# Fitting a nanobody to the helices and loops of CutA

How does a binder grip a surface where greasy side chains, charges of both signs and exposed backbone lie side by side? It has to cover the hydrocarbon without leaving polar groups cut off from water and short of a partner. That is the problem at this site on the divalent-cation tolerance protein CutA from Ornithinimicrobium.

Here is the target: MSDRNPLLEEVGTSPLVEIRVSAPDAEAAHAMAKEIVGANLAACVQCLGPMTSVYSWKGEVHQATEWLLLIKTTADMFQSVSDLVMKRHRYAVPEIVAVPVSHALSSYSAWVRDSVLSPSEGGR

And here is the starting nanobody: QLQLVESGGGLVQAGGSMRLSCAASRNTENYLMGWHRQAPGKQRELVAKIYLDATKYADSVKGRFTISRDNTKNTVYLQMNSLKVEDTAVYYCAAKDVWTGEYYWGQGTQVTVSS

Backbone model:
Amino acid sequence: MSDRNPLLEEVGTSPLVEIRVSAPDAEAAHAMAKEIVGANLAACVQCLGPMTSVYSWKGEVHQATEWLLLIKTTADMFQSVSDLVMKRHRYAVPEIVAVPVSHALSSYSAWVRDSVLSPSEGGR
Amino acid sequence: QLQLVESGGGLVQAGGSMRLSCAASRNTENYLMGWHRQAPGKQRELVAKIYLDATKYADSVKGRFTISRDNTKNTVYLQMNSLKVEDTAVYYCAAKDVWTGEYYWGQGTQVTVSS
Repeated sequence: MSDRNPLLEEVGTSPLVEIRVSAPDAEAAHAMAKEIVGANLAACVQCLGPMTSVYSWKGEVHQATEWLLLIKTTADMFQSVSDLVMKRHRYAVPEIVAVPVSHALSSYSAWVRDSVLSPSEGGR
Repeated sequence: QLQLVESGGGLVQAGGSMRLSCAASRNTENYLMGWHRQAPGKQRELVAKIYLDATKYADSVKGRFTISRDNTKNTVYLQMNSLKVEDTAVYYCAAKDVWTGEYYWGQGTQVTVSS
């Protein structure tokens, strides 16, 4: 009955995640990506776009052209990344979700963990 | 342009505690702030860094050292507890502009841990 839950495998380390954020244009996507990586909140951010987003808002169907950020980081960076995105996206309710990484090459995992910060003990 | 001034270093007995301060000439909210140290004959190494509320520590200091910041005073602190002789070094404050990648350094403060 044993399973390999990636959230439990790394005693003393946070599991890997991919955080997904939608941005309204390429300029916003690239600026957030640069700040996120430069501040060591993620090892890498891939910016994909343009994409078509179709969504329901206040009872109506909308369509927009957006860019998707794929943020390679650790689960304990989710709040810090979210705070930064909210600071840059103050006009909208941005999509911010985390997808767990079930498996990764060990050298890749090490690189991601070495590239990022952790939540501050005093900051909570 | 950004100026950093360290203070709080000195002599302390092993097992003791000490707090270093790094006063910045302006707000450091958008800088990745950190402490590095250099022991005689060794390369400078990262001790701790902080951005917003996120931190990272060198393995050798985890659980003993705490980095923190007070944005109202433009100051970053390093609380060093359970000090060891091997913590003896010159400690430098550093700031990295997260947009440009440019680094700024303080002059350093000596920490000496005696047995």

Every structure and outcome we discuss is a computed view of the interface, and none comes from the bench.

At the start, the nanobody's CDR2 loop runs along target residues Leu117 to Ser120, pairing backbone with backbone. CDR1 reaches the target's Asn40, Lys87 and Leu117, while CDR3 lies against the target helix bearing Glu35, Gly38 and Ala39. All replacements are in the binder, and we compare each mutant with the incumbent, the best design so far.

## 1. Position 96

We begin in CDR3 with lysine 96 to leucine, and predicted affinity decreases sharply. In the incumbent, Lys96 hydrogen bonds to the backbone of target Gly38. Leucine's side chain has no donor, which plausibly explains the loss, although the mutant cannot be placed reliably on the target.

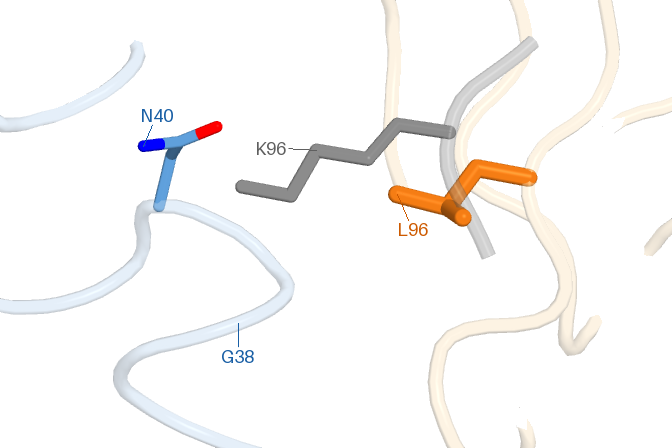
Lysine 96 to leucine, with the old side chain gray, the new one orange, and target Gly38 and Asn40 blue. Each close-up shows one of several predicted models, with close polar atoms joined by dashes; the description keeps to bonds found in a majority of the models.

## 2. Position 32

With leucine 32 to valine, in CDR1, predicted binding is much weaker. Leu32 rests against target Asn40 and Leu117. Valine is shorter and branches closer to the backbone, so it may fill that space poorly, but we have no dependable structure to check.

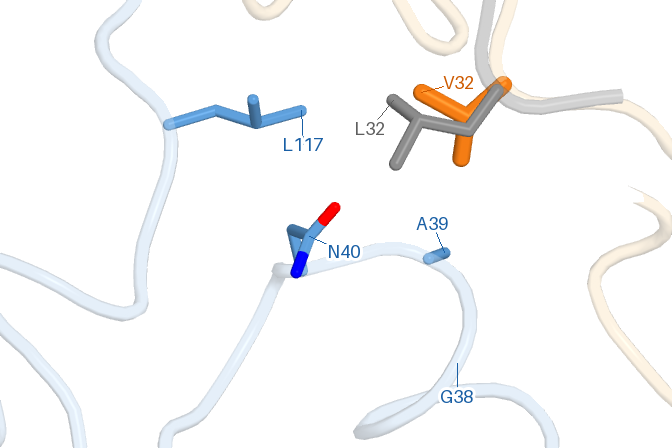
Leucine 32 to valine, beside target Asn40 and Leu117.

## 3. Positions 32 and 98

This mutant combines leucine 32 to aspartate with valine 98 to isoleucine. Predicted affinity is far lower, and the binding geometry becomes uncertain. Aspartate would bring a charge toward target Leu117, while isoleucine would add bulk where Val98, in CDR3, meets target Gly38 and Ala39. Either could be responsible.

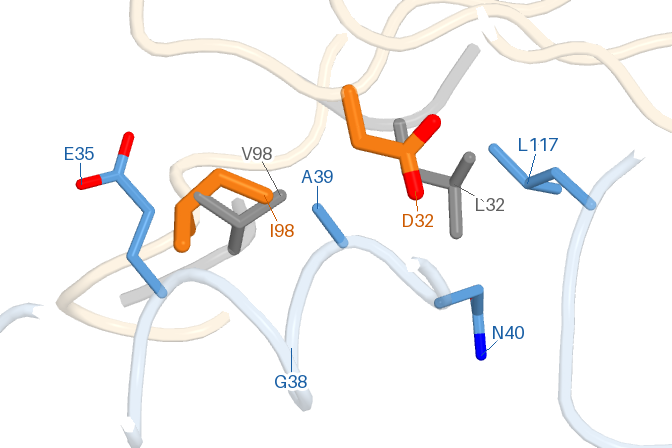
Valine 98 to isoleucine and leucine 32 to aspartate, with target Gly38, Ala39, Asn40 and Leu117.

## 4. Positions 30 and 54

Next come asparagine 30 to proline and alanine 54 to glycine, and predicted affinity decreases steeply. Asn30, in CDR1, has no consistent partner, whereas Ala54, in CDR2, nestles against target Met77 and Leu117. Glycine removes that methyl group and proline restricts the backbone. With no trustworthy complex and both changed together, we cannot assign the blame.

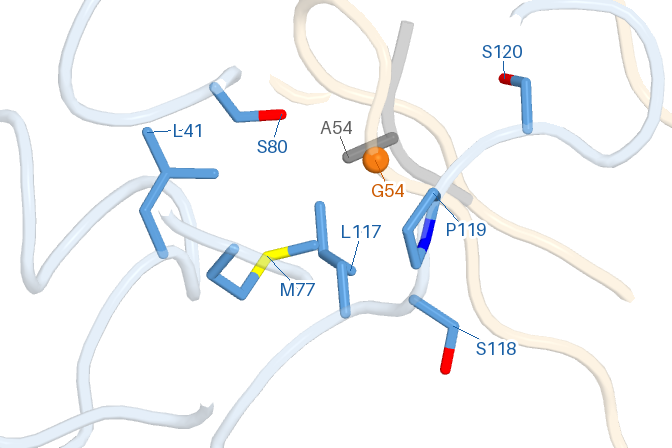
Alanine 54 to glycine, near target Met77 and Leu117.

## 5. Position 51

Changing tyrosine 51 to tryptophan, in CDR2, makes predicted binding far weaker. Tyr51 hydrogen bonds to target Glu35 and lies against target Ala39 and Leu41. Where tryptophan would sit is unresolved, but its fused rings may be too broad for this spot.

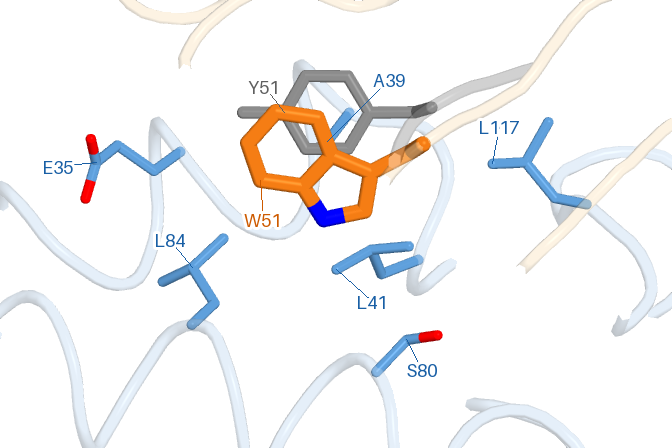
Tyrosine 51 to tryptophan, among target Glu35, Ala39 and Leu41.

## 6. Position 53

For aspartate 53 to histidine, also in CDR2, predicted affinity is essentially unchanged. Both residues pair with target Ser120 through the backbone, which probably explains the tolerance. Histidine adds a backbone hydrogen bond to that serine, while binder Thr55 stops packing against it. We keep aspartate.

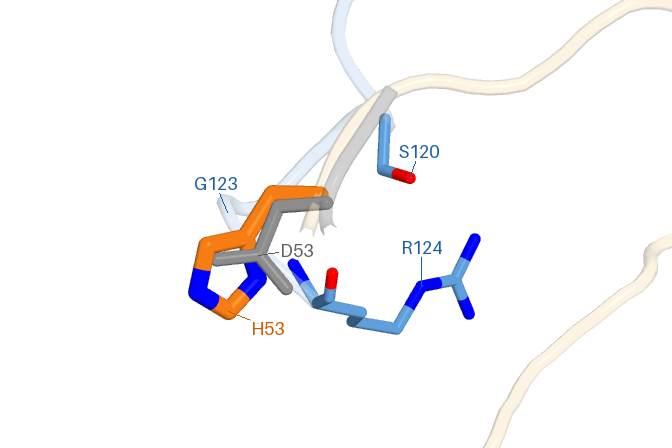
Aspartate 53 to histidine, with target Ser120, Gly123 and Arg124.

## 7. Positions 32 and 55

Now take leucine 32 to isoleucine with threonine 55 to valine. Predicted affinity is lower, and no clear binding arrangement emerges. Thr55, in CDR2, pairs with the backbone of target Ser118 and touches target Ser120. Valine could keep the backbone bond but lacks the hydroxyl, and isoleucine shifts a branch near target Asn40 and Leu117. The cost could lie with either.

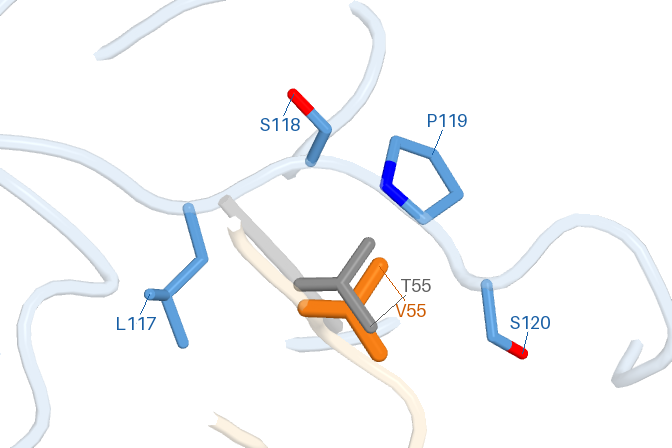
Threonine 55 to valine, alongside target Leu117 through Ser120.

## 8. Positions 30 and 51

This mutant combines asparagine 30 to tyrosine with tyrosine 51 to methionine, and predicted affinity increases. Where asparagine had no regular contact, Tyr30 lies against target Leu84 and Lys87, whose hydrocarbon portions suit an aromatic ring. Met51 still touches target Ala39 but gives up the hydrogen bond to target Glu35 and the contact with target Leu41.

Elsewhere, binder Leu52 settles against target Ser80, and binder Glu29 loses its salt bridge to target Lys87. The new packing seems to outweigh the polar losses, though this comparison cannot credit either replacement alone. Both enter the new incumbent.

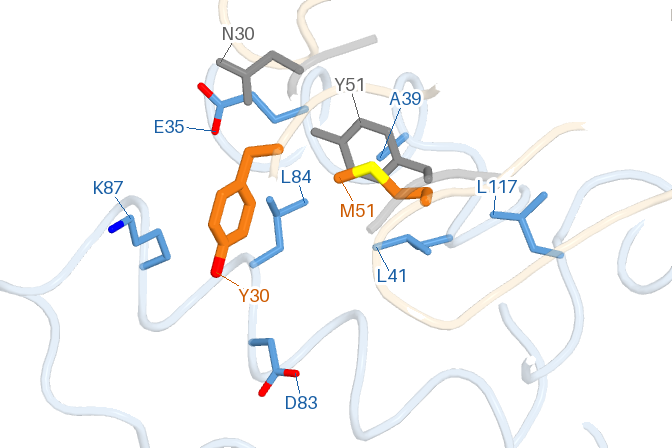
Tyrosine 51 to methionine and asparagine 30 to tyrosine, with target Glu35, Ala39, Leu84 and Lys87.

## 9. Positions 52 and 96

With leucine 52 to valine and lysine 96 to isoleucine, predicted binding is much weaker. Valine may fall short of target Ser80, and isoleucine cannot supply lysine's hydrogen bond to target Gly38. That echoes our first mutant, but the replacements are confounded and their contacts too uncertain to read.

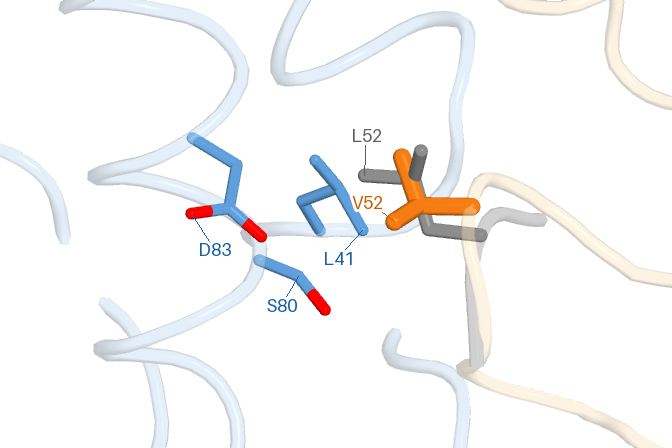
Leucine 52 to valine, near target Leu41, Ser80 and Asp83.

## 10. Position 56

Replacing lysine 56 with phenylalanine, in CDR2, brings a large decrease in predicted affinity. Lys56 donates a hydrogen bond to the backbone of target Asp114, near the end of a helix, where exposed carbonyls generally welcome a positive charge. Phenylalanine offers neither donor nor charge, which may be why this mutant finds no convincing fit.

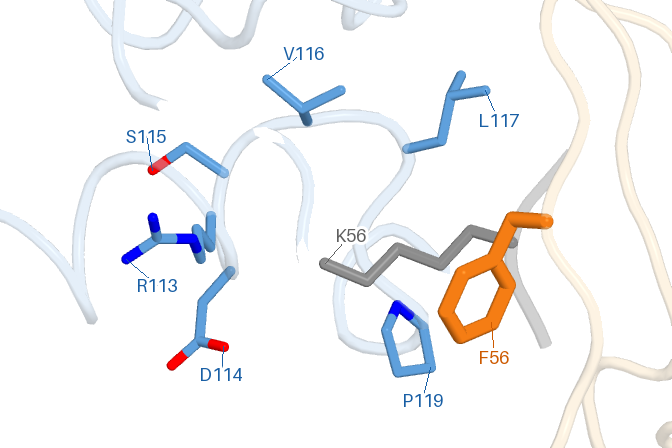
Lysine 56 to phenylalanine, beside target Arg113 through Leu117.

## 11. Position 54

What about alanine 54 to phenylalanine? Predicted affinity is far lower. Alanine's methyl group fits against target Met77 and Leu117, between the binder residues that pair with the target backbone. A large ring could pry that stretch away, although the modelled complex is too doubtful to confirm it.

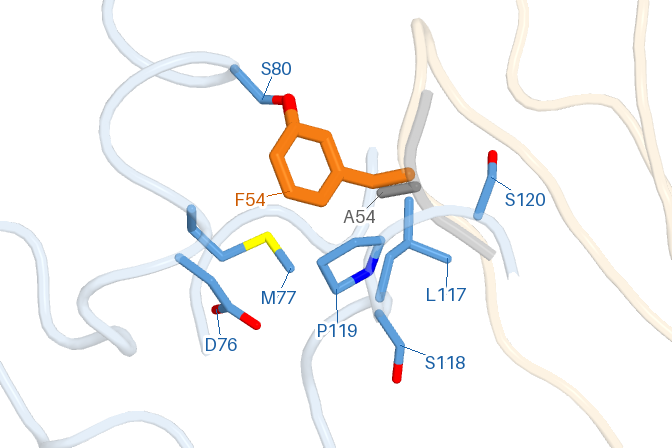
Alanine 54 to phenylalanine, with target Met77, Ser80 and Leu117.

## 12. Position 30

When we change tyrosine 30 to asparagine, predicted affinity decreases. The packing against target Leu84 and Lys87 disappears, and asparagine only grazes target Arg88. Because binder Met51 stays in place, this reversal isolates a contribution from Tyr30. It does not tell us whether methionine helps in its own right.

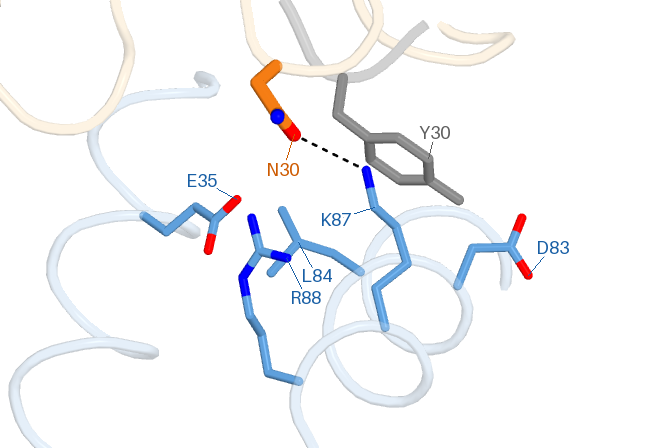
Tyrosine 30 to asparagine, near target Leu84, Lys87 and Arg88.

## 13. Position 30

Tyrosine 30 to phenylalanine leaves predicted binding about as strong as before. Phenylalanine covers the same target residues, Leu84 and Lys87, suggesting that the ring does the work and the hydroxyl is dispensable. The incumbent keeps its tyrosine.

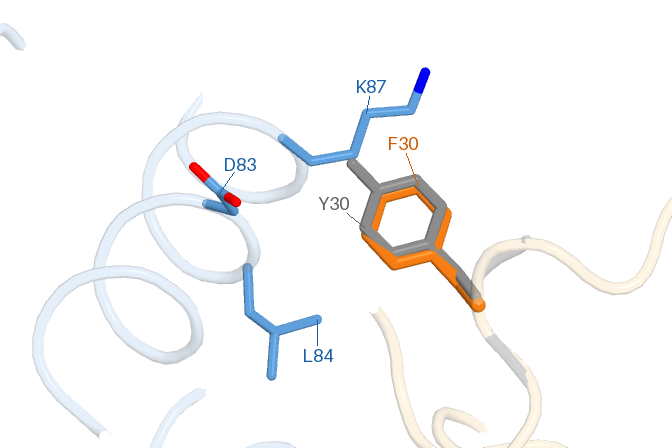
Tyrosine 30 to phenylalanine, beside target Asp83, Leu84 and Lys87.

## 14. Positions 49 and 53

In CDR2, we pair lysine 49 to arginine with aspartate 53 to glutamate, and predicted binding is weaker. Arg49 retains the hydrogen bond to target Asn40 but loses lysine's contact with target Leu117. Glu53 keeps the backbone pairing with target Ser120 and adds a bond there, as histidine did. Suspicion therefore falls on arginine, though it is not tested alone.

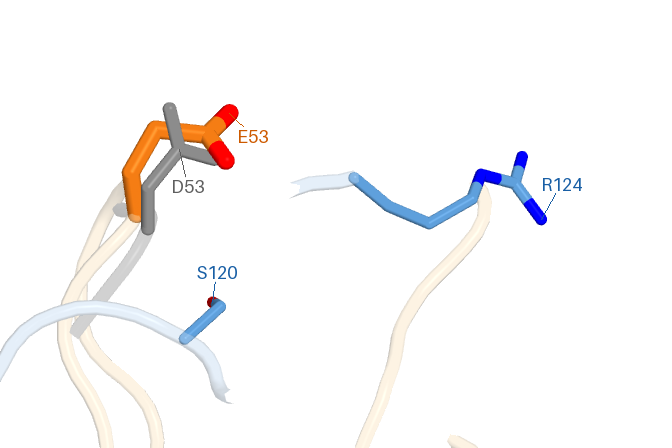
Aspartate 53 to glutamate, with target Ser120 and Arg124.

## 15. Position 57

After tyrosine 57 to histidine, predicted affinity holds roughly steady. Neither side chain makes lasting contact with the target, so this CDR2 position appears peripheral to the interface. Tyrosine stays.

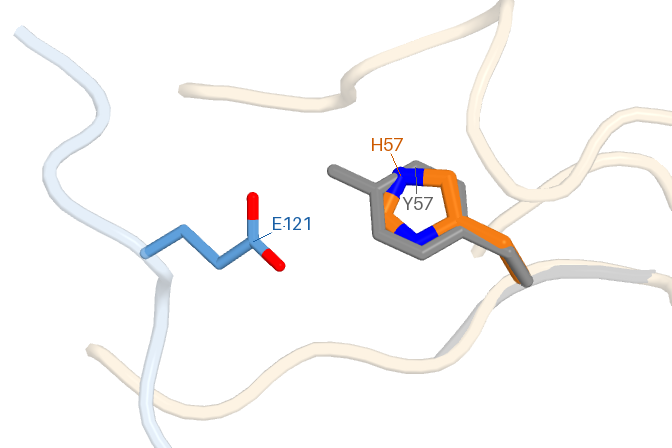
Tyrosine 57 to histidine, with target Glu121.

## 16. Position 99

With tryptophan 99 to phenylalanine, in CDR3, predicted affinity is higher. In the incumbent, tryptophan lies against target Glu35, Leu84 and Arg88. Phenylalanine keeps those partners and also reaches target Lys87. The smaller ring may seat more snugly among the leucine and the hydrocarbon stems of the charged residues. This mutant becomes the incumbent.

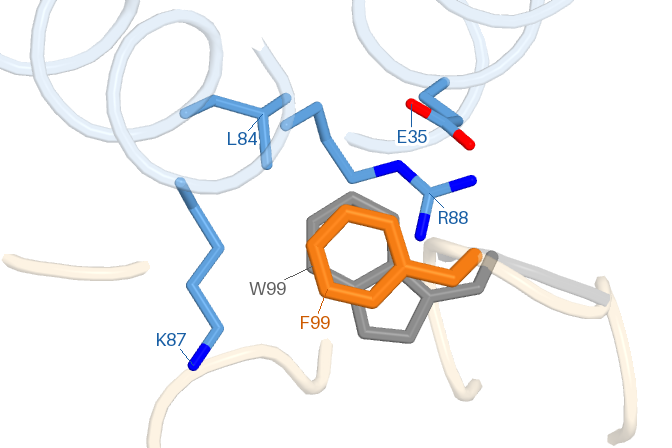
Tryptophan 99 to phenylalanine, among target Glu35, Leu84, Lys87 and Arg88.

## 17. Position 32

Changing leucine 32 to glutamine makes predicted binding much weaker. By now Leu32 only brushes target Gly38, Ala39 and Asn40, whereas glutamine hydrogen bonds to that asparagine and to the alanine's backbone. The contacts alone do not explain the result. Perhaps the new bonds fail to repay the cost of stripping water from the amide.

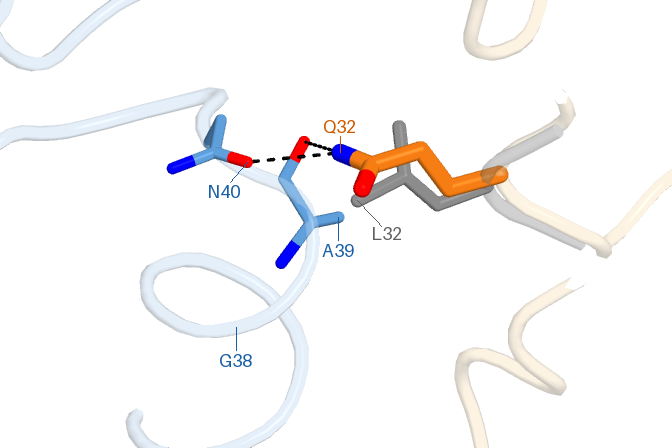
Leucine 32 to glutamine, beside target Gly38, Ala39 and Asn40.

## 18. Positions 30 and 99

Here we combine tyrosine 30 to arginine with phenylalanine 99 to tyrosine, and predicted affinity decreases. Arg30 gives up the packing against target Leu84 and Lys87 and brings its positive charge close to target Arg88. Tyr99 sits against target Ala31 and Glu35, losing the target's Leu84, Lys87 and Arg88.

Binder Leu32 and Val98 gain packing against target Asn40 and Gly38, respectively, apparently without compensating. Both charge repulsion and the uncovered patch are plausible causes, and neither replacement is kept.

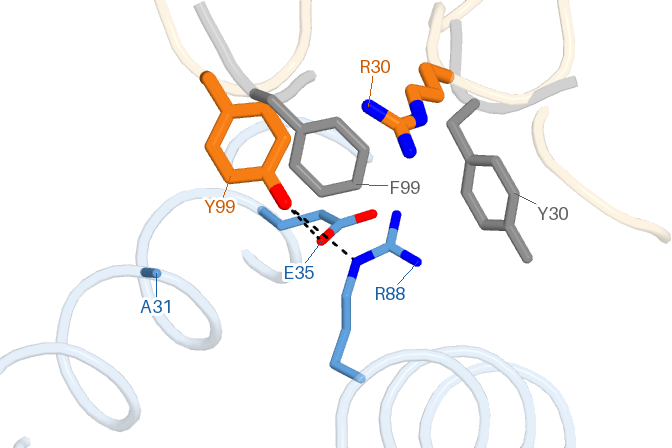
Phenylalanine 99 to tyrosine and tyrosine 30 to arginine, with the old binder laid onto the new pose beside target Ala31, Glu35 and Arg88.

## What this target wants from a binder

The best design is mutant 16, carrying asparagine 30 to tyrosine, tyrosine 51 to methionine and tryptophan 99 to phenylalanine. Its predicted binding is much stronger than that of the starting nanobody, and its interface is modelled with moderate confidence.

Here is its sequence: QLQLVESGGGLVQAGGSMRLSCAASRNTEYYLMGWHRQAPGKQRELVAKIMLDATKYADSVKGRFTISRDNTKNTVYLQMNSLKVEDTAVYYCAAKDVFTGEYYWGQGTQVTVSS

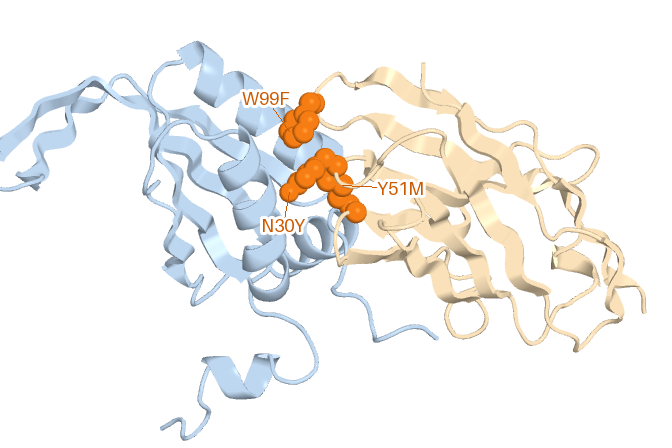
The whole final complex, with the target pale blue, the binder pale orange and the side chains that differ from the start as orange spheres.

The predictions favor aromatic rings over the target's Leu84 and Lys87: tyrosine or phenylalanine at binder position 30, and phenylalanine at 99. In CDR2, they favor keeping the backbone of positions 53 and 55 paired with target Ser120 and Ser118, with a small alanine between them. Binder Met51, Leu52 and Val98 add nonpolar packing, although their separate contributions are unproven.

They also favor lysines at binder positions 56 and 96, where each donates a hydrogen bond to the target backbone, and more tentatively at 49, facing target Asn40. At position 32, every mutant lacking leucine fares worse, however light its contacts look. Positions 53 and 57 both tolerate histidine.

What the predictions advise us to avoid is a hydrophobic side chain in place of Lys56 or Lys96, a bulky ring at 54, tryptophan at 51, a shorter or polar residue at 32, and probably a positive charge at 30, beside the target's own Lys87 and Arg88.